Researcher: The target is the N,N'-diacetylchitobiose-specific enzyme IIB component of PTS: MKKIMLCCSAGMSTSLLVKKMIAEAEQRGLPVEINAFGVAEFDRQVGHYQVVLLGPQVKYMQKDLQKQADKYGIRVEPINMMDYGMQKGGAVLDFALSLIDNKN

The starting binder is a nanobody: QVQLQESGGGLVQAGGSLRLSCTTSGRTDLILLLSWFRQAPGEEREFVGIIEVRSGRTYYADSVKGRFTISRDNAKNTFYLQMNSLKTEDTAVYYCAAAALDSDDPLVVYSYWGQGTQVTVSS

Folding the sequences together gives this model.
Amino acid sequence: MKKIMLCCSAGMSTSLLVKKMIAEAEQRGLPVEINAFGVAEFDRQVGHYQVVLLGPQVKYMQKDLQKQADKYGIRVEPINMMDYGMQKGGAVLDFALSLIDNKN
Amino acid sequence: QVQLQESGGGLVQAGGSLRLSCTTSGRTDLILLLSWFRQAPGEEREFVGIIEVRSGRTYYADSVKGRFTISRDNAKNTFYLQMNSLKTEDTAVYYCAAAALDSDDPLVVYSYWGQGTQVTVSS
């Protein structure tokens, strides 16, 4: 099972982008866990996931968040702006999976 | 805070052209993305096209590629949707929407919406 975290400025459990990523994974028969958390939850949550994708509003924090995630060997990368704006759940899912497969 | 207002809708014959405007005001410096959506009666809202504000990169739904173009006039704080070779299937209320840095919920991509402008394409 692939475990993907999205990080945003505020905690949200019902993101349209997350729903589209889950729908794409279901269509492929790919077992995934995809959850979104606010930055305040990052320390508590990050160790449970294999990759973190950042919303554009928290992209400026990437370096600091990556330092925290480094002890788990977890990549922290911003979502492509166009994929975010078009809500391309499949493209965002593919990006997350590529980061899991290419760790180190 | 960002405000958006569409204008330029109306009645046009199939094969014709129409240009919609999306006038932005308030904290327009916070806008990251500007998108056009449309909604026909009884249907879900459909993505039409998007511009990434800083780069000027655009992308369009397959149904409108080659016919619709997004542009901007920074001096007027206005984005345009140029619609050419219009079809009756293009009849809808058109909305502009903005994704911005000050969104209360950044995972709800578009926090700011206009009120919509009606486009009717007659045969």

Where do they meet?

Modeller: The nanobody covers a helical patch bearing target Met81, Met82, Tyr84, Gly85 and Met86, while its CDR3 also reaches target Cys8 and loop residues Ser15 and Gln57. Numbering is sequential along each chain, without an antibody scheme. The structures are modelled, so every binding effect is a prediction rather than a measurement.

Researcher: How's binding affected by Arg57→Ser/Ala99→Leu in the nanobody?

Modeller: Very positively, by prediction, and this mutant becomes the incumbent, the base for further mutations. In CDR3, Ala99 has no steady contact, whereas leucine reaches target Pro56 and Tyr84. Binder position 57 grazes target Met82 either way. Added hydrophobic packing is the likely reason, though the two mutations aren't separated.

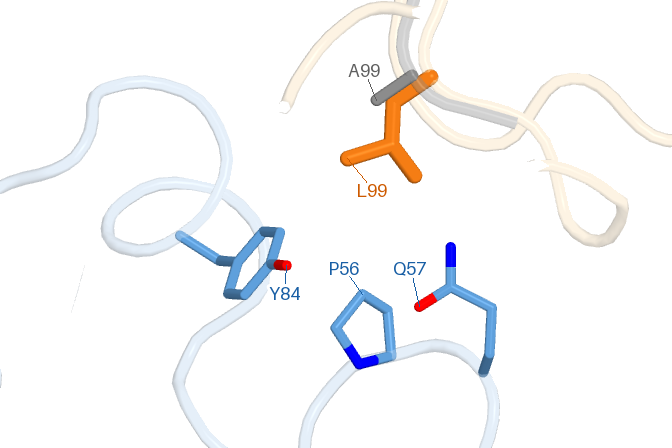
Ala99→Leu, with the old side chain gray, the new one orange, and target Pro56, Gln57 and Tyr84 blue. Each close-up shows one of several predicted models, with close polar atoms joined by dashes; the text goes by what most predictions agree on, which may be fewer bonds.

Researcher: Would Tyr59→Gln/Ser103→Thr/Asp105→Ile be considered affinity-maturing?

Modeller: Yes, predicted affinity improves, and all three carry forward. In CDR2, Gln59 keeps tyrosine's contact with target Met86 and hydrogen bond to target Lys88, adding target Met82. Thr103 retains a backbone bond to target Gln57, and position 105 stays peripheral. The added packing may help, although binder Pro106 loses its hold on target Ser15 and Leu16.

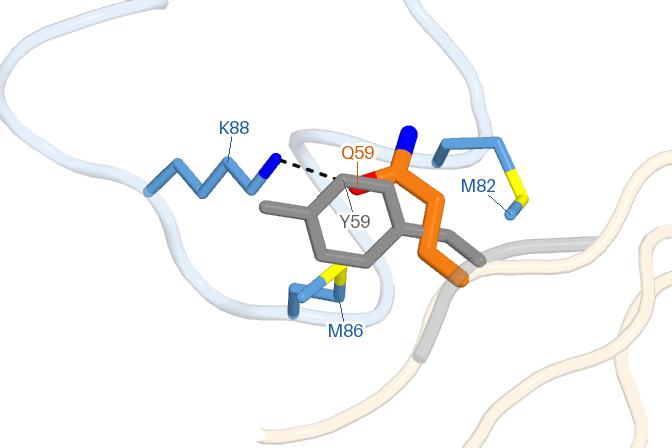
Tyr59→Gln beside target Met82, Met86 and Lys88.

Researcher: Classify Leu32→His/Gln59→Ile: enhancing, neutral or detrimental?

Modeller: Strongly detrimental in the model. His32, in CDR1, still meets target Met81. Ile59 keeps both methionine contacts but cannot hydrogen-bond to target Lys88. That loss, or a more polar neighbour for target Met81, could be responsible.

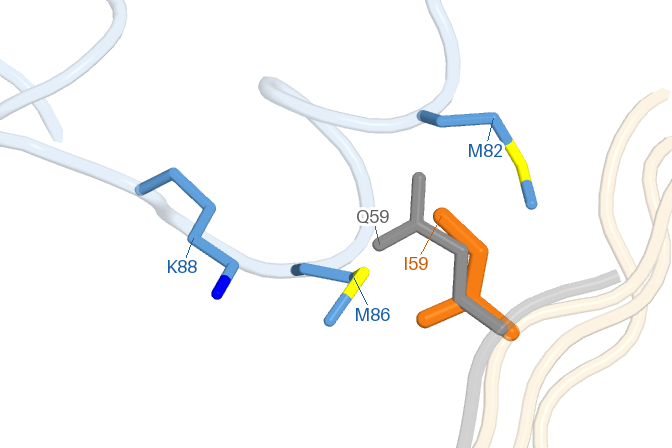
Gln59→Ile beside target Met82, Met86 and Lys88.

Researcher: How does binding respond to Asp104→Gln/Ile105→Gln?

Modeller: Negatively, as computed. Asp104, in CDR3, nestles against target Ser9 and hydrogen-bonds to it, while the longer glutamine only brushes it. Gln105 gains contact with target Gln57, apparently without enough benefit to compensate.

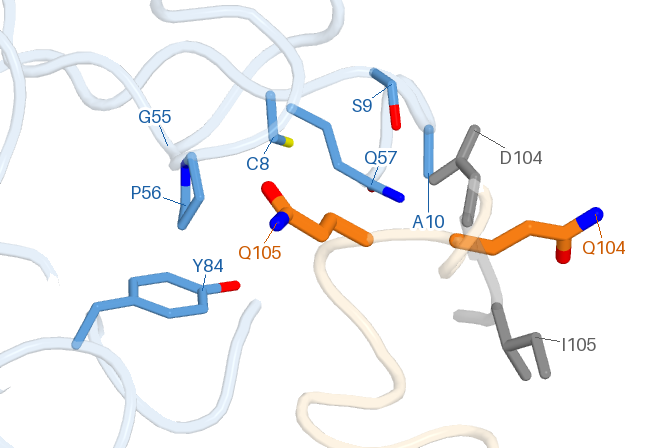
Asp104→Gln/Ile105→Gln with target residues including Ser9, Ala10 and Gln57.

Researcher: Does Ile50→Gln/Thr103→Ile mature affinity?

Modeller: No, predicted affinity erodes sharply. In the incumbent, Ile50 lies against target Met82, Gly85 and Met86, and Thr103 bonds through its backbone to target Gln57. A polar amide may suit the methionine patch poorly, but the mutant can't be placed reliably, so its contacts are unknown.

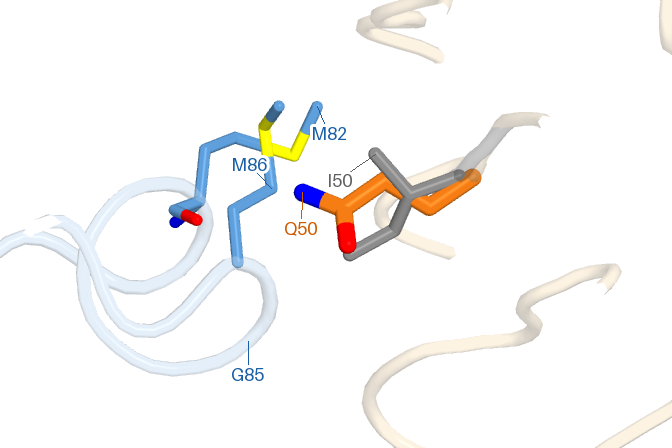
Ile50→Gln laid onto the incumbent's pose, with target Met82, Gly85 and Met86.

Researcher: Is Ile50→Met/Gln59→Val/Asp104→Val enhancing, neutral or detrimental?

Modeller: Highly detrimental, by prediction. Met50 touches the same residues as isoleucine, but Val59 gives up the hydrogen bond to target Lys88, and Val104 the one to target Ser9. Valine's side chain has no donor or acceptor, and the combined loss plausibly contributes.

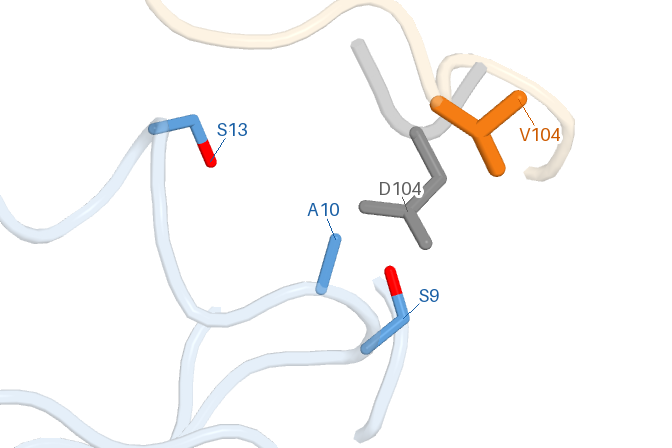
Asp104→Val near target Ser9, Ala10 and Ser13.

Researcher: How's binding affected by Leu33→Ala/Asp104→Ala?

Modeller: Very negatively, in the model. Ala33 still reaches target Met81, with less hydrophobic surface to offer, and Ala104 lets go of target Ser9. Binder Leu99 also trades target Pro56 for other contacts, and binder Thr103 loses its backbone bond, suggesting a wider shift in CDR3.

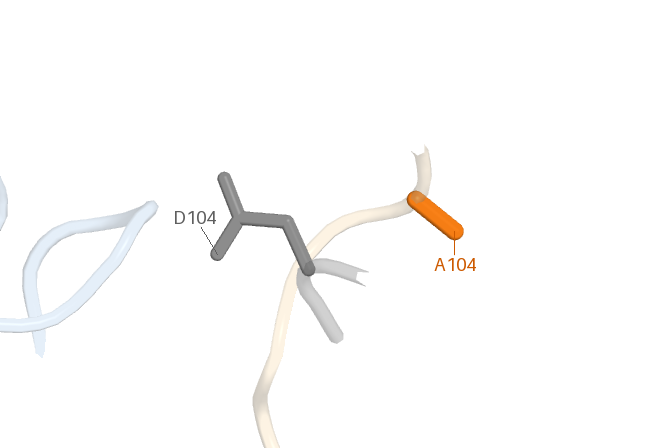
Asp104→Ala, with the old binder laid onto the new pose and no target residue near enough to draw.

Researcher: Would Leu107→Phe/Val108→Trp count as affinity-maturing?

Modeller: No, computed affinity drops steeply. The original residues only skim the target, whereas Phe107 rests on target Met12 and Trp108 on target Leu16. However, binder Thr103 and Asp104 lose their bonds to target Gln57 and Ser9. The bulky rings may gain contact by displacing the rest of the loop.

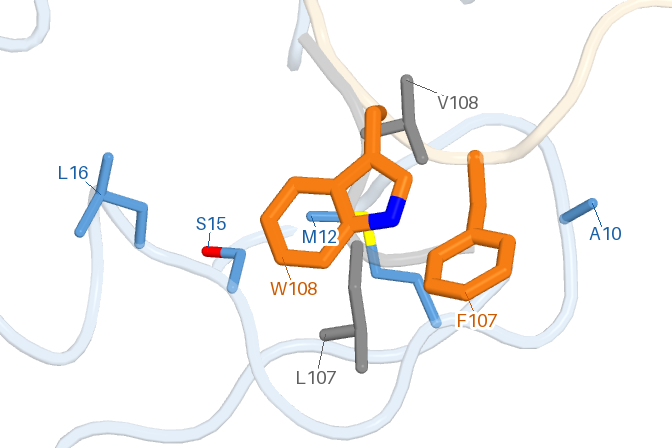
Leu107→Phe/Val108→Trp, with the old binder laid onto the new pose, near target Ala10, Met12, Ser15 and Leu16.

Researcher: How would you classify Leu32→Tyr/Pro106→Val?

Modeller: Detrimental to predicted affinity. Position 32 stays against target Met81, position 106 has only glancing contact before and after, and binder Leu101 gains target Pro56. These contacts don't explain the decline, though proline's rigidity may help shape CDR3.

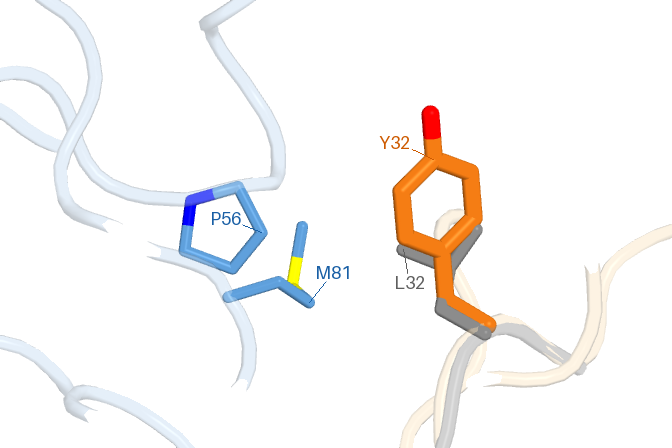
Leu32→Tyr beside target Pro56 and Met81.

Researcher: How does Ile50→Ala/Gln59→Tyr/Leu107→Asp affect binding?

Modeller: Negatively, as modelled. Unlike the loosely placed leucine, Asp107 hydrogen-bonds to target Ser15 and the Leu16 backbone, and forms a salt bridge with target Lys19. But Ala50 and Tyr59 retain only target Met82, and binder Asp104 loses its bond to target Ser9. Those losses seem to outweigh the new polar contacts.

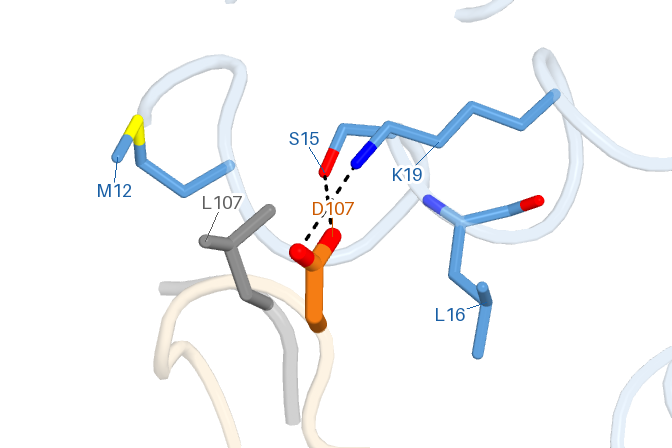
Leu107→Asp among target Met12, Ser15, Leu16 and Lys19.

Researcher: Is Leu99→Gly/Leu101→Trp/Val109→Glu an affinity-maturing change?

Modeller: No, expected affinity falls greatly, and no dependable pose emerges. Glycine removes the side chain lying on target Pro56 and Tyr84, tryptophan adds bulk near target Pro56 and Gln57, and glutamate puts charge where valine meets target Tyr84 and Gln87. Any of these could contribute.

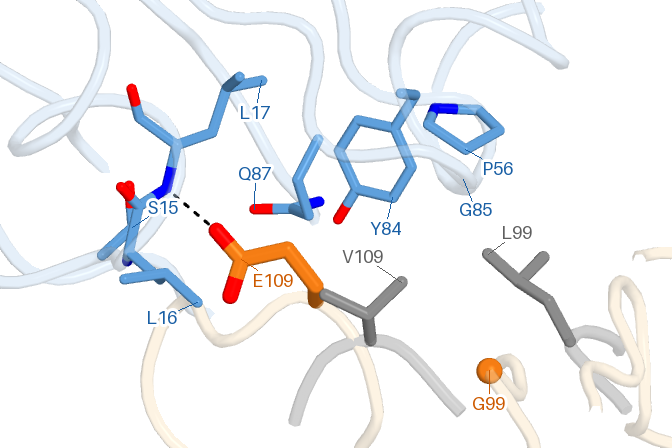
Leu99→Gly/Val109→Glu with target residues including Pro56, Tyr84 and Gln87.

Researcher: Classify Ile50→Leu/Thr103→Tyr: enhancing, neutral or detrimental?

Modeller: Detrimental, the prediction says. Leu50 still covers target Met82, Gly85 and Met86, and Tyr103 keeps the backbone bond to target Gln57, so the contacts offer no explanation. Side-chain shape may matter even when the partners stay the same.

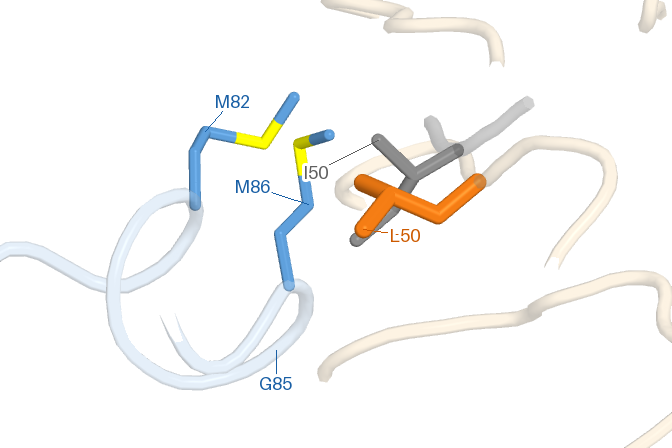
Ile50→Leu against target Met82, Gly85 and Met86.

Researcher: How's binding affected by Glu52→Asp/Gln59→Tyr?

Modeller: Negatively, by prediction. Glu52, in CDR2, leans on target Met81, which aspartate, one carbon shorter, hardly reaches. Tyr59 keeps target Met86 but here lacks the contacts with target Met82 and Lys88. Thinner coverage of the methionines is a plausible cause.

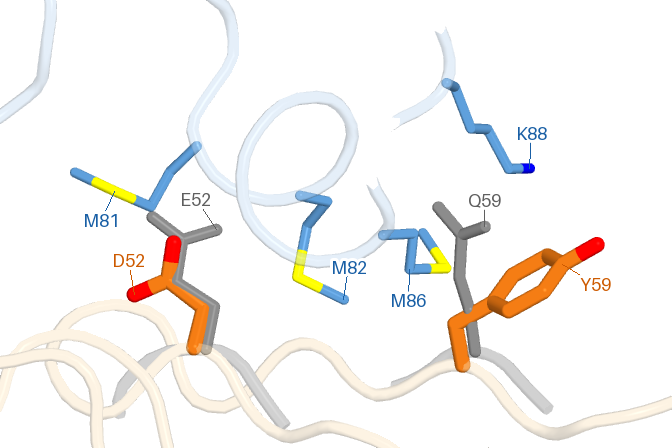
Glu52→Asp/Gln59→Tyr with target Met81, Met82, Met86 and Lys88.

Researcher: Would Leu33→Arg/Glu52→Arg mature affinity?

Modeller: No, it severely erodes modelled affinity and leaves the pose uncertain. Both original residues sit against target Met81. Two long, positively charged side chains are probably hard to accommodate around one hydrophobic methionine.

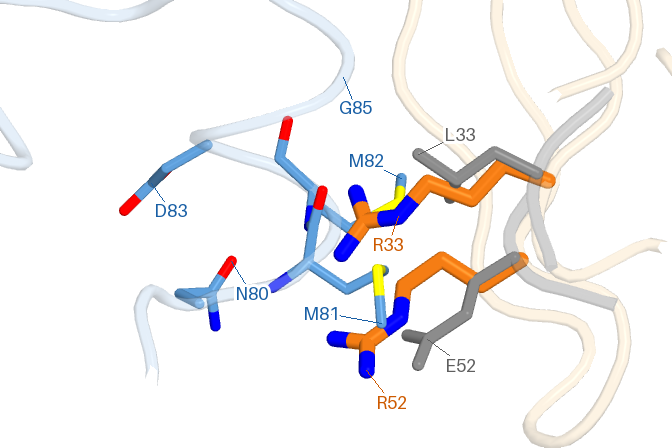
Leu33→Arg/Glu52→Arg laid onto the incumbent's pose, near target residues including Met81, Met82 and Asp83.

Researcher: Is Leu32→Met/Ser57→Met enhancing, neutral or detrimental?

Modeller: About neutral, as computed, so the incumbent stays. Met32 preserves the hydrophobic contact with target Met81, and Met57, like serine, only grazes target Met82. Both positions appear to tolerate this flexible side chain.

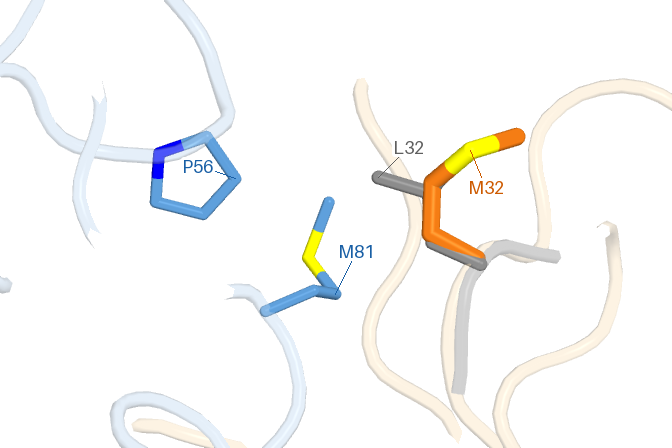
Leu32→Met beside target Pro56 and Met81.

Researcher: How is binding changed by Thr103→Asp/Asp104→Thr?

Modeller: It isn't, really, in the prediction, and neither mutation is kept. Asp103 loses the backbone bond to target Gln57, and Thr104 no longer engages target Ser9. The contacts don't explain this tolerance, which cautions against calling either bond indispensable.

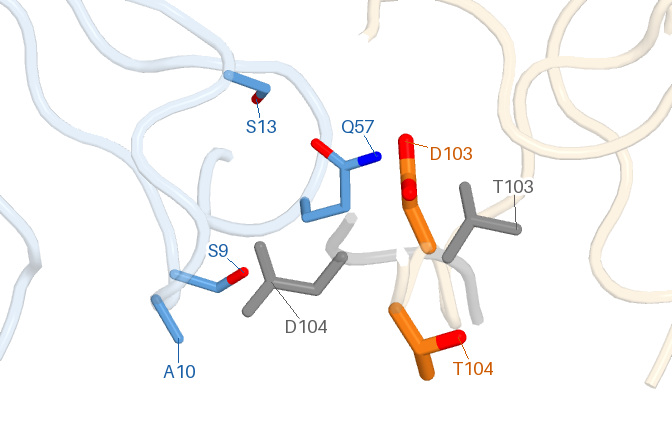
Thr103→Asp/Asp104→Thr near target Ser9, Ala10, Ser13 and Gln57.

Researcher: Would Ile105→Asp/Val108→Leu be considered affinity-maturing?

Modeller: Yes, predicted affinity rises, making this the incumbent. Both old residues brush target Ser13, and neither the restored Asp105 nor Leu108 makes lasting contact. Binder Pro106, however, now settles against target Cys8, Ala10 and Ser15. The benefit may be indirect, through how the loop sits.

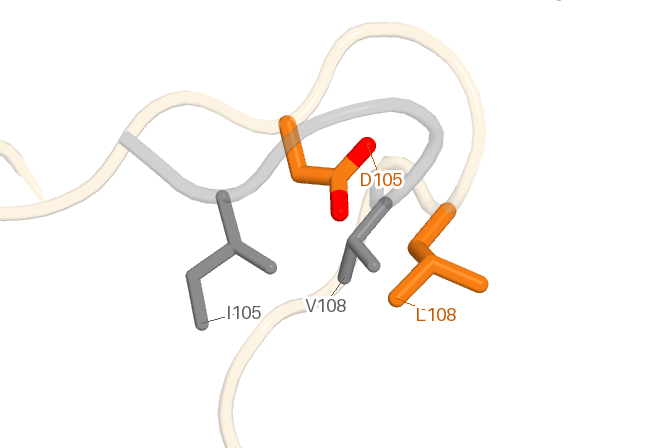
Ile105→Asp/Val108→Leu, with no target residue near enough to draw.

Researcher: How would you classify Ile50→Ala/Leu99→Glu/Asp104→Thr?

Modeller: Strongly detrimental by prediction, with no trustworthy pose. Alanine shrinks the side chain facing target Met82 and Met86, and glutamate brings charge to leucine's site at target Pro56 and Tyr84. Threonine replaces the partner of target Ser9, but it is tolerated alongside binder Asp103, so the other two mutations are likelier causes.

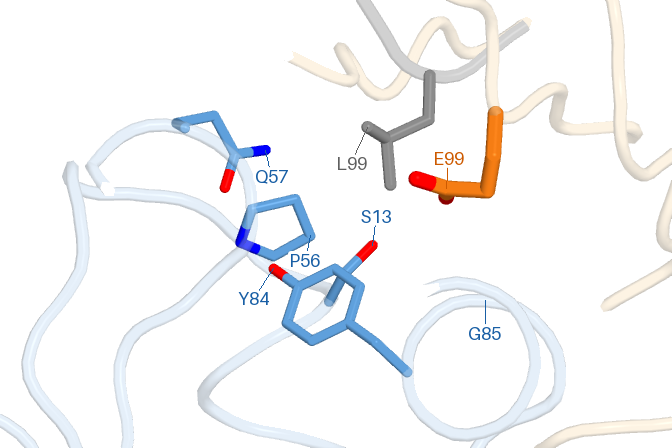
Leu99→Glu with target residues including Pro56, Gln57 and Tyr84.

Researcher: How's binding affected by Ser57→Asn/Leu101→Pro?

Modeller: Very negatively, as modelled. Asn57 remains marginal at target Met82. Pro101 sits more firmly against target Gln57 than leucine does, but binder Ala100 loses its backbone bond there, while binder Pro106 and Val109 lose target Cys8 and Leu16, respectively. Proline's constrained backbone may distort CDR3.

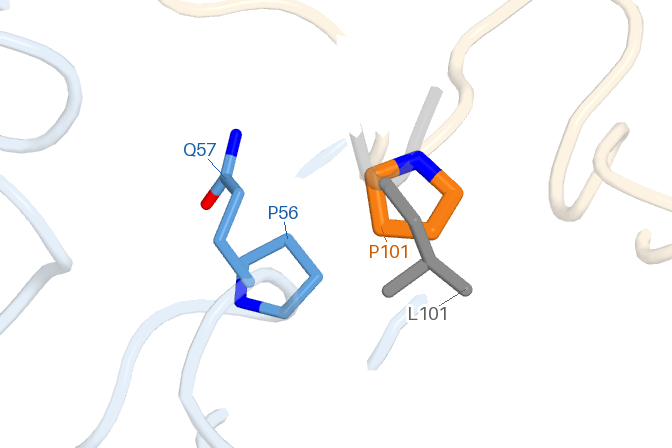
Leu101→Pro beside target Pro56 and Gln57.

Researcher: Which design is best overall?

Modeller: The one differing from the start by Arg57→Ser/Tyr59→Gln/Ala99→Leu/Ser103→Thr/Val108→Leu. It has a confidently modelled interface and is predicted to bind far better than the start: QVQLQESGGGLVQAGGSLRLSCTTSGRTDLILLLSWFRQAPGEEREFVGIIEVRSGSTQYADSVKGRFTISRDNAKNTFYLQMNSLKTEDTAVYYCAALALDTDDPLLVYSYWGQGTQVTVSS

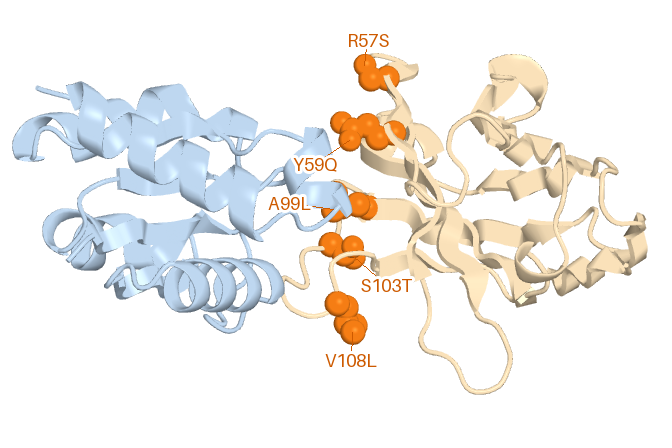
The final complex, with the target pale blue, the binder pale orange and side chains that differ from the start as orange spheres.

Researcher: What does this target want from a binder?

Modeller: The predictions favor close packing over target Met81, Met82 and Met86, supplied by binder Leu33, Phe47 and Ile50 and the long side chain of Glu52. Binder Gln59 combines packing with a polar tip for target Lys88. In CDR3, they favor hydrophobic Leu99 against target Pro56 and Tyr84, with Val109 on target Leu16 and Gln87 and Tyr110 on target Gly85. The preferred loop presents the backbones of Ala100 and Thr103 to target Gln57, Asp104 to target Ser9, and Pro106 to target Cys8, Ala10 and Ser15.

They disfavor mutants that put charge at binder positions 33 or 99, replace Ile50, make position 59 aliphatic, put proline at 101, or add large rings at 107 and 108. Because the mutations come in groups, each single-position preference is an inference, and a new contact needs weighing against whatever the rest of the interface gives up.